Side-chain substitutions in a minibinder against a CGNR zinc finger

The starting design was a 94-residue minibinder, modelled with its first two helices lying against a CGNR zinc finger protein from Corynebacterium. All structures and binding effects described here were computed, not measured.

Target sequence: MKAQYTVDGVLVRPFEPISTQFLSSRFYDGRTIVDALETPELAEQWFAVMTQELSRPPVAHVDAGALDALRGLRDGVATVYEHALGNNRDQIADSLNALVGSVEIAPAIPKRKSQALIDFAGRGNPLESFMAEVALSCAFTVSAPQVAQLEKCEGPNCVLYYTRMRDSQHWCSNTCGNRARVARHARK

Starting binder sequence: MEIKFKLEEKEDGTIEVTQKVDDVEVKVEGDSKPRHVRRIARQYKYFMAENDPDDPDVQLDFARRFVNYMMFSAFLGINPDVYEKALKIKKKLN

A model of the two together, with the target as the first chain:
Amino acid sequence: MKAQYTVDGVLVRPFEPISTQFLSSRFYDGRTIVDALETPELAEQWFAVMTQELSRPPVAHVDAGALDALRGLRDGVATVYEHALGNNRDQIADSLNALVGSVEIAPAIPKRKSQALIDFAGRGNPLESFMAEVALSCAFTVSAPQVAQLEKCEGPNCVLYYTRMRDSQHWCSNTCGNRARVARHARK
Amino acid sequence: MEIKFKLEEKEDGTIEVTQKVDDVEVKVEGDSKPRHVRRIARQYKYFMAENDPDDPDVQLDFARRFVNYMMFSAFLGINPDVYEKALKIKKKLN
Repeated sequence: MKAQYTVDGVLVRPFEPISTQFLSSRFYDGRTIVDALETPELAEQWFAVMTQELSRPPVAHVDAGALDALRGLRDGVATVYEHALGNNRDQIADSLNALVGSVEIAPAIPKRKSQALIDFAGRGNPLESFMAEVALSCAFTVSAPQVAQLEKCEGPNCVLYYTRMRDSQHWCSNTCGNRARVARHARK
Repeated sequence: MEIKFKLEEKEDGTIEVTQKVDDVEVKVEGDSKPRHVRRIARQYKYFMAENDPDDPDVQLDFARRFVNYMMFSAFLGINPDVYEKALKIKKKLN
């Protein structure tokens, strides 16, 4: 199965946690680094693809202030992931607490019958709810037992993190594995 | 190891997803609006269209990806029964 694919220049990674999918808004496309958070229009396109491909709630409008907040959130997630990969427990805690403190998350008891005892919800608009979900996804990803599967891709020029599914996996996808093989062969 | 995955849309429009590894079974049921369950169903459809569903390595790869999703979904919803069963499956898949 393809672990990832592109739609309208947006990288879609269906089985990654949303925090990892959000980090993938910036990726190496085989020629250059592409960044969906470069302009408000590109960010809106990114959200449209998330709705289309992953059935996520729509985020219809991103202004300049929202774009800055999204970039800050993405940098915050990357910082937490890097501390987790370095096994720096105090720095994980400090960076994760700062990330969670930057978003609005509130517990709620559902009024209707559901499988959930408590929901964690953003209290704001759809964008703020997305950002809260990203922060919670980050907390989940760097917590036991999930953190044991967090990896950084070793592919040439790749900037992605991935969930390791096999002990021997060194790349986020077969695409980066192929790039690594081609790069080694070209140096011969 | 025996790995089973079932997706069922019920008459009332709810979607039920079941993963079973040997004797451990986890079920998640969404009402008519559950985006997480629809996302799982779409990803299962893509997975089965691109792979041989009878290949043991394909079954194991899907099961590992799916159980992580189940644990996150149960984490967000504070569903300890689903979370505990998914964690048991995750341990068996390692």

The binder's first helix lay against target Pro14, Phe15 and the stretch from Gln52 to Pro57. Its second helix covered target Leu136, Phe140 and Pro145, and the following loop ran beside target residues Gln115 to Phe120. Each trial altered the template, meaning the best design up to that point.

Trial 1 made Pro34→Asp in the loop before the first helix, where proline had no steady contact with the target. Computationally, the variant bound more favorably than the starting design, and it became the template. Asp34 rested against target Ser114 and hydrogen-bonded to it. That bond may have helped, or the loop may simply have benefited from losing a rigid proline.

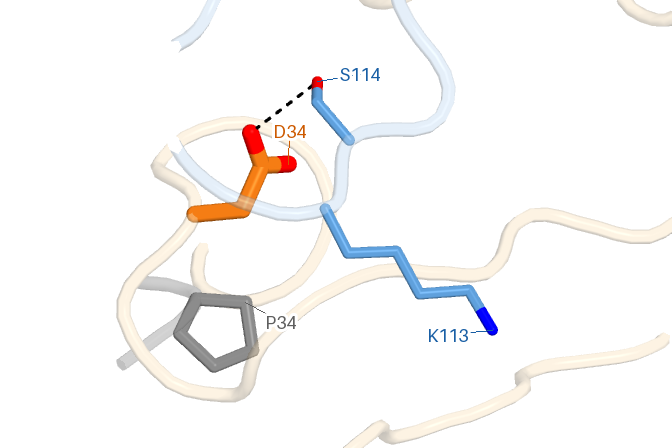
Pro34→Asp beside target Lys113 and Ser114, with the old side chain gray, the new one orange and target residues blue. Here and below, any dashes link polar atoms that lie close in one sampled model; the discussion ignores those that don't recur across predictions.

Trial 2 made Arg64→Leu/Arg65→Glu in the second helix. Arg64 had sat near the like charge of target Arg166, and Arg65 had lain across target Met1, Phe15 and Met165. Predicted binding was weaker than with the template. Leu64 reached target Met165, but Glu65 kept only target Phe15. Losing arginine's reach at position 65 may have been costly, though neither substitution was tested alone.

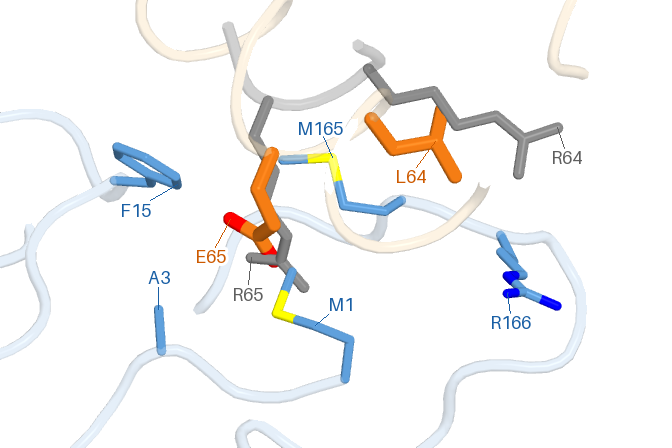
Arg64→Leu/Arg65→Glu with target Met1, Ala3, Phe15, Met165 and Arg166.

Trial 3 evaluated Arg65→Gln/Phe72→Tyr, changing the same arginine and a second-helix ring that touched target Ser137 and Phe140. The result was predicted to be a far looser binder than the template. It could not be placed reliably on the target, so no contacts explained the loss or showed which substitution caused it.

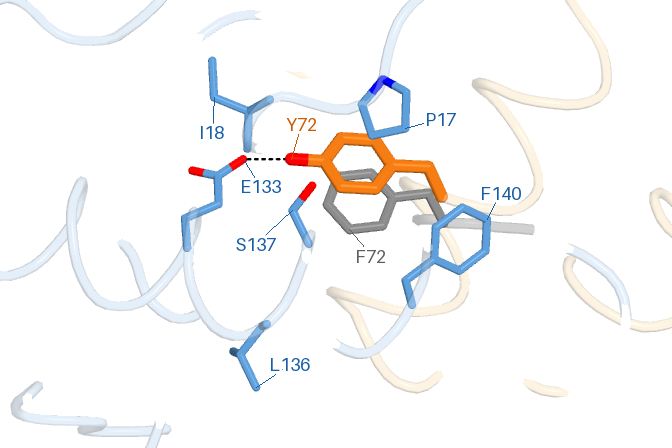
Phe72→Tyr with target Pro17, Ile18, Glu133, Leu136, Ser137 and Phe140.

Trial 4 made Arg42→Leu in the first helix, where arginine touched target Leu54 and hydrogen-bonded to the backbone of target Glu53. In the model, this variant bound less favorably than the template. Leu42 met target Leu54 and Ser55, but the hydrogen bond was gone, as was a salt bridge from binder Arg39 to target Glu133. The site probably preferred a long, positive side chain able to donate hydrogen bonds.

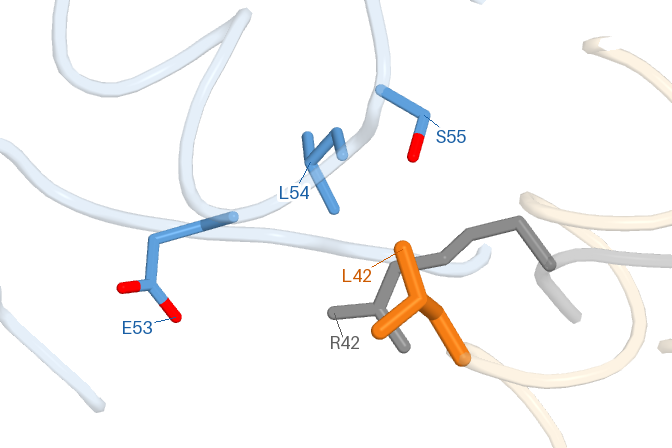
Arg42→Leu with target Glu53, Leu54 and Ser55.

Trial 5 made Gly77→Ser at the end of the second helix, where glycine only grazed target Gln115, Ala116, Ile118 and Asp119. The computed association was stronger than the template's, and the substitution was kept. Ser77 sat against target Ala116 and made a backbone hydrogen bond with target Leu117. A small side chain may have steadied the pairing of the two backbones, although glycine had made that bond in the starting design.

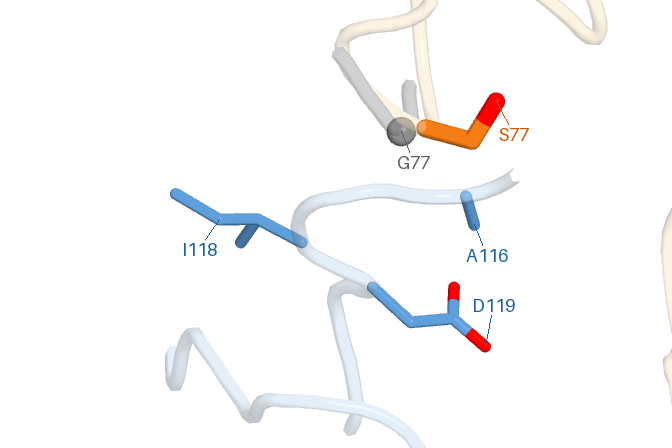
Gly77→Ser with target Ala116, Ile118 and Asp119.

Trial 6 evaluated Asn79→Trp in the following loop, where asparagine touched target Gln115 and hydrogen-bonded to its backbone. The prediction was a much looser binder than the template. Trp79 lay against target Gln115 and Ala116 without that bond, and binder Asp31 lost its backbone bond to target Lys113. The bulky ring probably fitted this target loop less well than a compact amide.

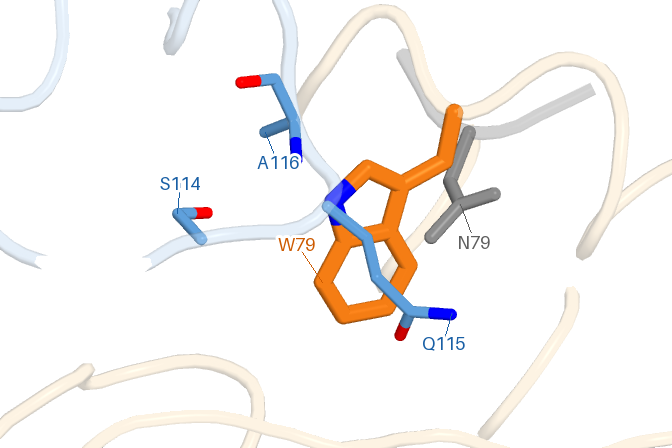
Asn79→Trp with target Ser114, Gln115 and Ala116.

Trial 7 made Leu87→Phe in the third helix, where leucine brushed target Pro145. Computationally, the variant bound far less favorably than the template. No dependable arrangement of the complex emerged. The larger ring might have crowded the interface or the binder's own helices, but there were no contacts to confirm either idea.

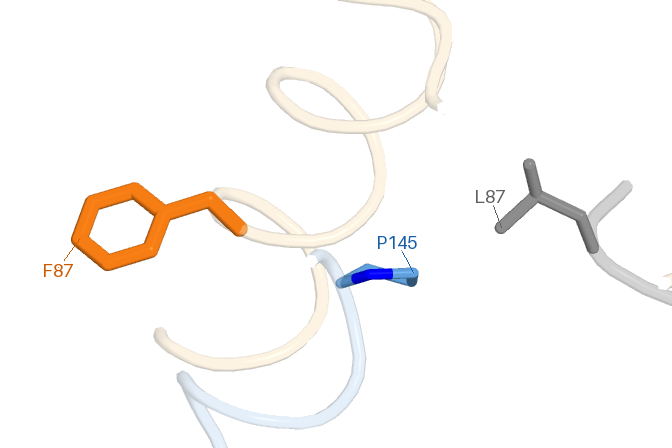
Leu87→Phe, laid onto the earlier design's pose, beside target Pro145.

Trial 8 made Ile78→Gly just after the second helix, removing a side chain that rested on target Phe120. Predicted binding was far stronger than with the template, and the glycine was carried forward. Gly78 only skimmed target Leu117, Ile118 and Phe120, while binder Arg35 traded a bond to the backbone of target Phe120 for contact with target Ser55. These contacts did not explain so large a gain. Glycine's flexibility may have eased the loop's fit in this particular template.

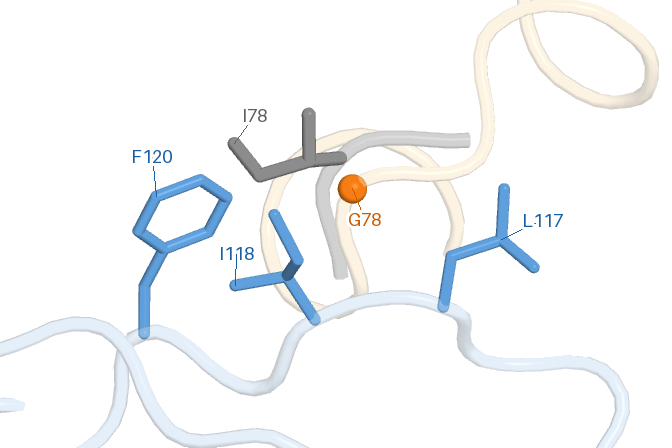
Ile78→Gly with target Leu117, Ile118 and Phe120.

Trial 9 evaluated Tyr46→Arg/Phe72→Glu. In the first helix Tyr46 had touched target Tyr5 and Phe15, and in the second Phe72 had touched target Ile18, Ser137 and Phe140. The variant was predicted to be about as tight a binder as the template, and was not kept. Arg46 hydrogen-bonded to target Tyr5 and formed a salt bridge with target Glu53. Glu72 lay against target Pro17, Ile18 and Phe140, hydrogen-bonding to the target's Ser137 and Ile18 backbone. Hydrogen bonds lost by binder Gln43 and Asn51 may have offset these additions.

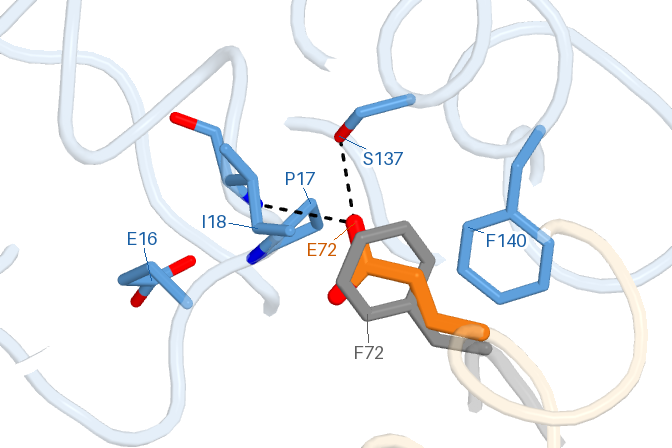
Phe72→Glu with target Glu16, Pro17, Ile18, Ser137 and Phe140.

Trial 10 made Tyr69→Leu/Phe72→Glu, pairing the same glutamate with a change to a second-helix tyrosine that lightly touched target Pro14, Glu16 and Ile18. In the model, this variant bound more favorably than the template, and both substitutions were kept. Leu69 only grazed target Pro14, Glu72 repeated its contacts from trial 9, and binder Arg39 gained a bond to the backbone of target Glu16 while losing its salt bridge with target Glu133. Glutamate plausibly satisfied polar groups that phenylalanine could not, but since its earlier pairing had brought no gain, the credit belonged to the combination.

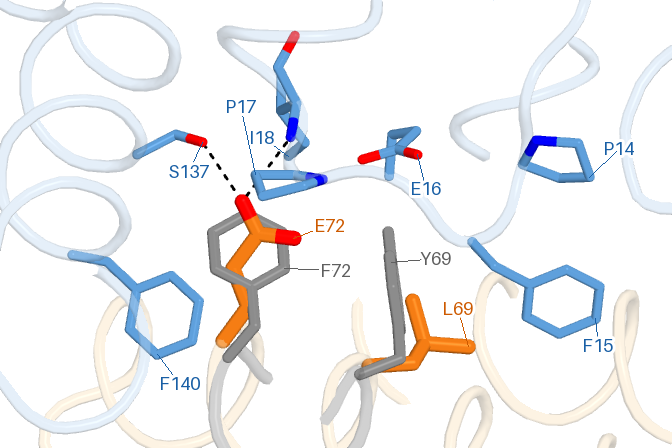
Tyr69→Leu/Phe72→Glu with target Pro14, Glu16, Pro17, Ile18, Ser137 and Phe140.

Trial 11 made Asp34→Asn, removing the charge from the loop residue bonded to target Ser114. The computed association was about as strong as the template's, and aspartate stayed. Asn34 had no steady target contact, suggesting that the gain in trial 1 owed more to removing proline than to the hydrogen bond.

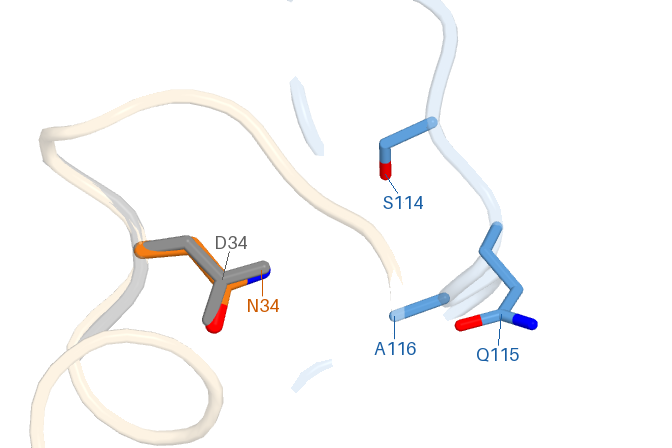
Asp34→Asn with target Ser114, Gln115 and Ala116.

Trial 12 evaluated Arg35→Asn in the first helix. Arginine had touched target Ser55 and formed salt bridges with target Asp119 and Glu133, close to the positive charge of target Arg56. The prediction was a binder about as tight as the template, which was retained. Asn35 touched target Ser55 and Arg56. Relief from charge repulsion may have balanced the loss of the salt bridges.

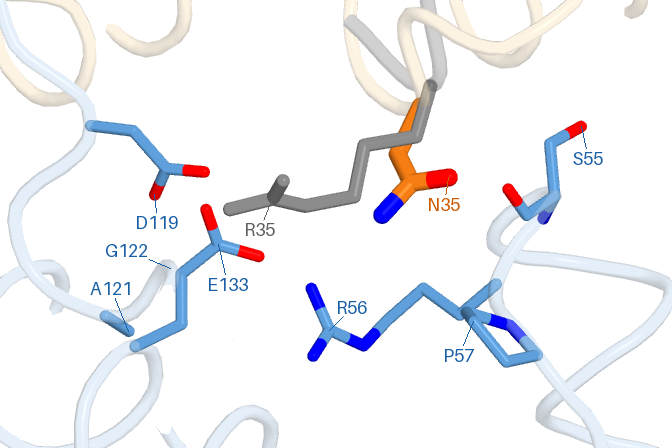
Arg35→Asn with target Ser55, Arg56, Asp119 and Glu133.

Trial 13 made Arg42→Lys/Tyr46→Gln in the first helix, where Arg42 now formed a salt bridge with target Glu53 and Tyr46 leaned on target Tyr5. Computationally, the variant bound comparably to the template, and it was set aside. Lys42 touched target Glu53 and hydrogen-bonded to the backbone of target Gln52, while Gln46 scarcely reached target Lys2 and Tyr5. Unlike leucine in trial 4, lysine preserved a positive hydrogen-bond donor, which probably made it an adequate replacement.

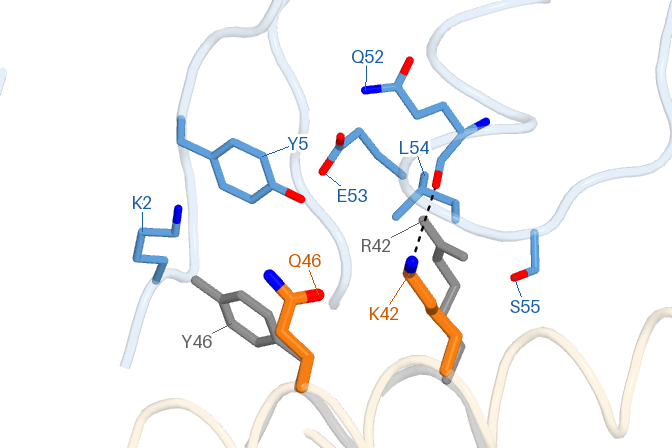
Arg42→Lys/Tyr46→Gln with target Lys2, Tyr5, Gln52 and Glu53.

Trial 14 made Phe75→Trp in the second helix, where the ring covered target Ala139 and Phe140. Predicted binding was about as strong as with the template, and phenylalanine stayed. Trp75 kept those contacts, reached target Ser143 and hydrogen-bonded to the backbone of target Leu136. The site apparently had room for either ring, with the shared packing perhaps mattering most.

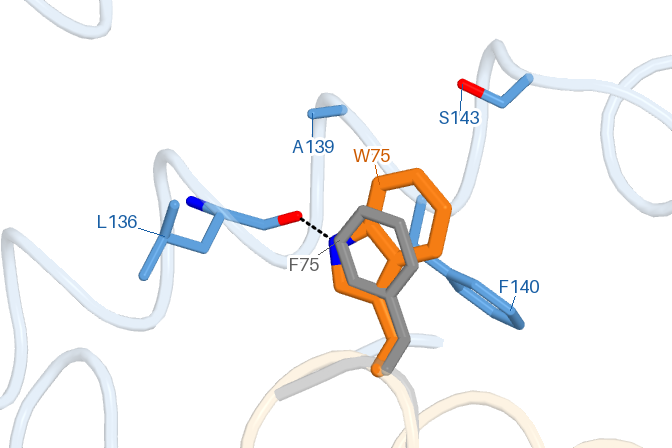
Phe75→Trp with target Leu136, Ala139, Phe140 and Ser143.

Trial 15 evaluated Gly78→Ile, restoring the original loop residue where glycine now made a backbone hydrogen bond with target Ile118. The modelled binder was about as tight as the template, which kept its glycine. Ile78 lay against target Leu117, Ile118 and Phe120. Binder Leu76 and Ser77 lost backbone bonds to that segment, while binder Asp12 and Thr14 gained polar contacts with target Lys113. These changes may have cancelled out, and the contrast with trial 8 suggested that glycine's advantage depended on the surrounding sequence.

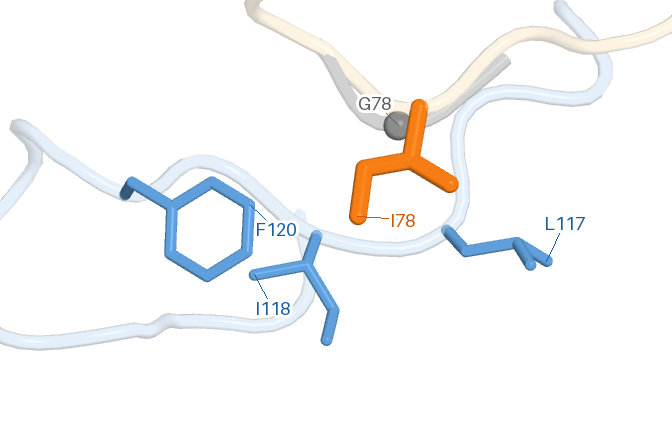
Gly78→Ile with target Leu117, Ile118 and Phe120.

Trial 16 made Met71→Leu in the second helix, where methionine spanned target Phe140 and Pro145. In the model, the variant bound comparably to the template and was not adopted. Leu71 retained only target Phe140, so a hydrophobic contact with that ring may have been sufficient.

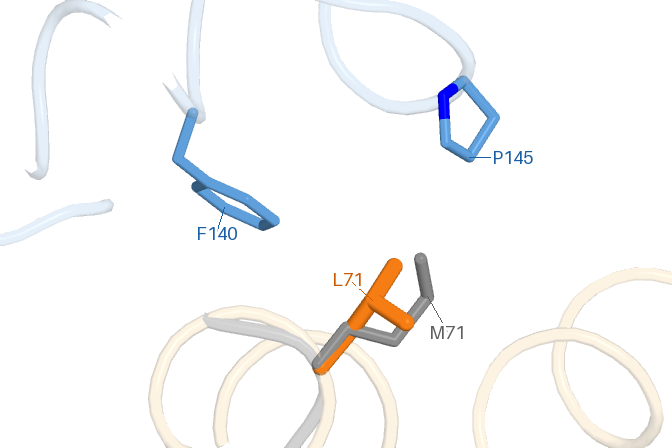
Met71→Leu with target Phe140 and Pro145.

Trial 17 made Asn51→Lys in the loop after the first helix, where asparagine made only glancing contact with target Met1. The computed association was about as strong as the template's, and asparagine stayed. Lys51 found no steady partner, probably because it lay at the rim of the interface.

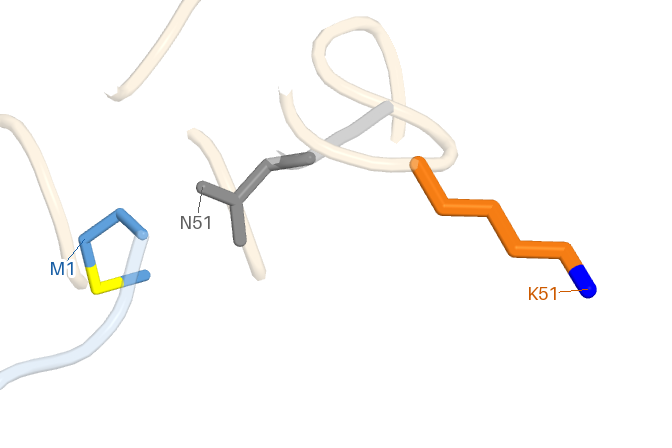
Asn51→Lys with target Met1.

Trial 18 evaluated Val37→Asn at a first-helix position with no lasting target contact. The variant was predicted to be about as tight a binder as the template, and was not kept. Asn37 also made no steady contact, which likely explained why its polarity mattered little.

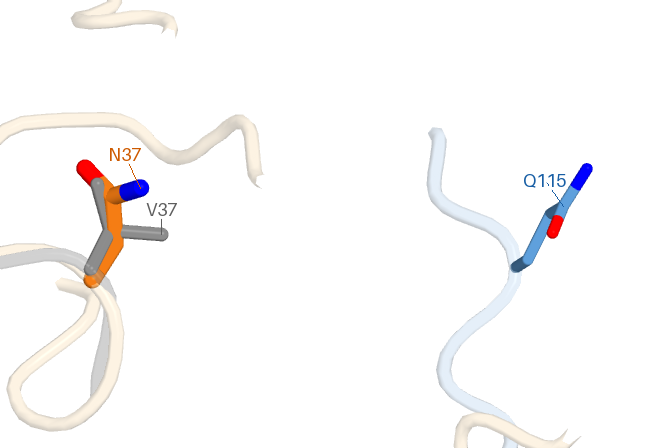
Val37→Asn with target Gln115.

The best design overall was the template from trial 10, carrying Pro34→Asp/Tyr69→Leu/Phe72→Glu/Gly77→Ser/Ile78→Gly. It was predicted to bind far better than the starting design, with a confidently modelled interface.

Final binder sequence: MEIKFKLEEKEDGTIEVTQKVDDVEVKVEGDSKDRHVRRIARQYKYFMAENDPDDPDVQLDFARRFVNLMMESAFLSGNPDVYEKALKIKKKLN

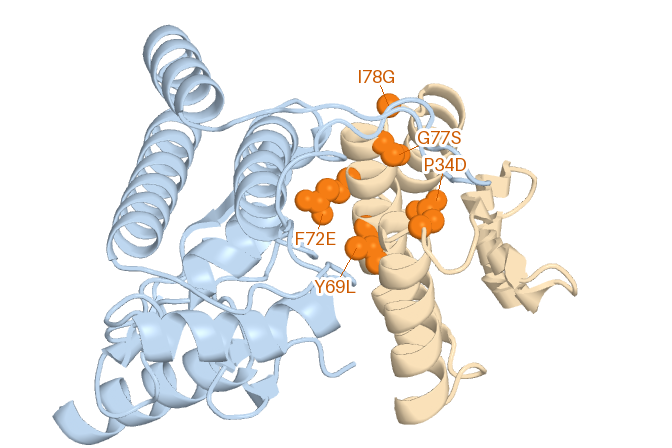
The whole final complex, with the target pale blue, the binder pale orange and the side chains that differ from the start as orange spheres.

The predictions favored a binder whose second helix covered the target's hydrophobic patch around Phe140, using methionine or leucine at binder position 71 and an aromatic ring at 75. Beside that patch they favored glutamate at 72, bonded to the target's Ser137 and Ile18 backbone, when accompanied by leucine at 69. Binder positions 76 to 79 paired with the target's backbone from Gln115 to Phe120, and did best with serine at 77 and asparagine at 79. Glycine at 78 was strongly favored in one background and interchangeable with isoleucine in another. Elsewhere on the binder, the predictions favored aspartate or asparagine at 34, a long positive side chain at 42 facing target Glu53, and probably arginine at 65 across target Phe15 and Met165, although that position was only changed in pairs.

Binder positions 35, 37, 46 and 51 appeared to tolerate the substitutions tried. The predictions argued against proline at 34, leucine at 42, tryptophan at 79 and phenylalanine at 87, and against the pairs Arg64→Leu/Arg65→Glu and Arg65→Gln/Phe72→Tyr.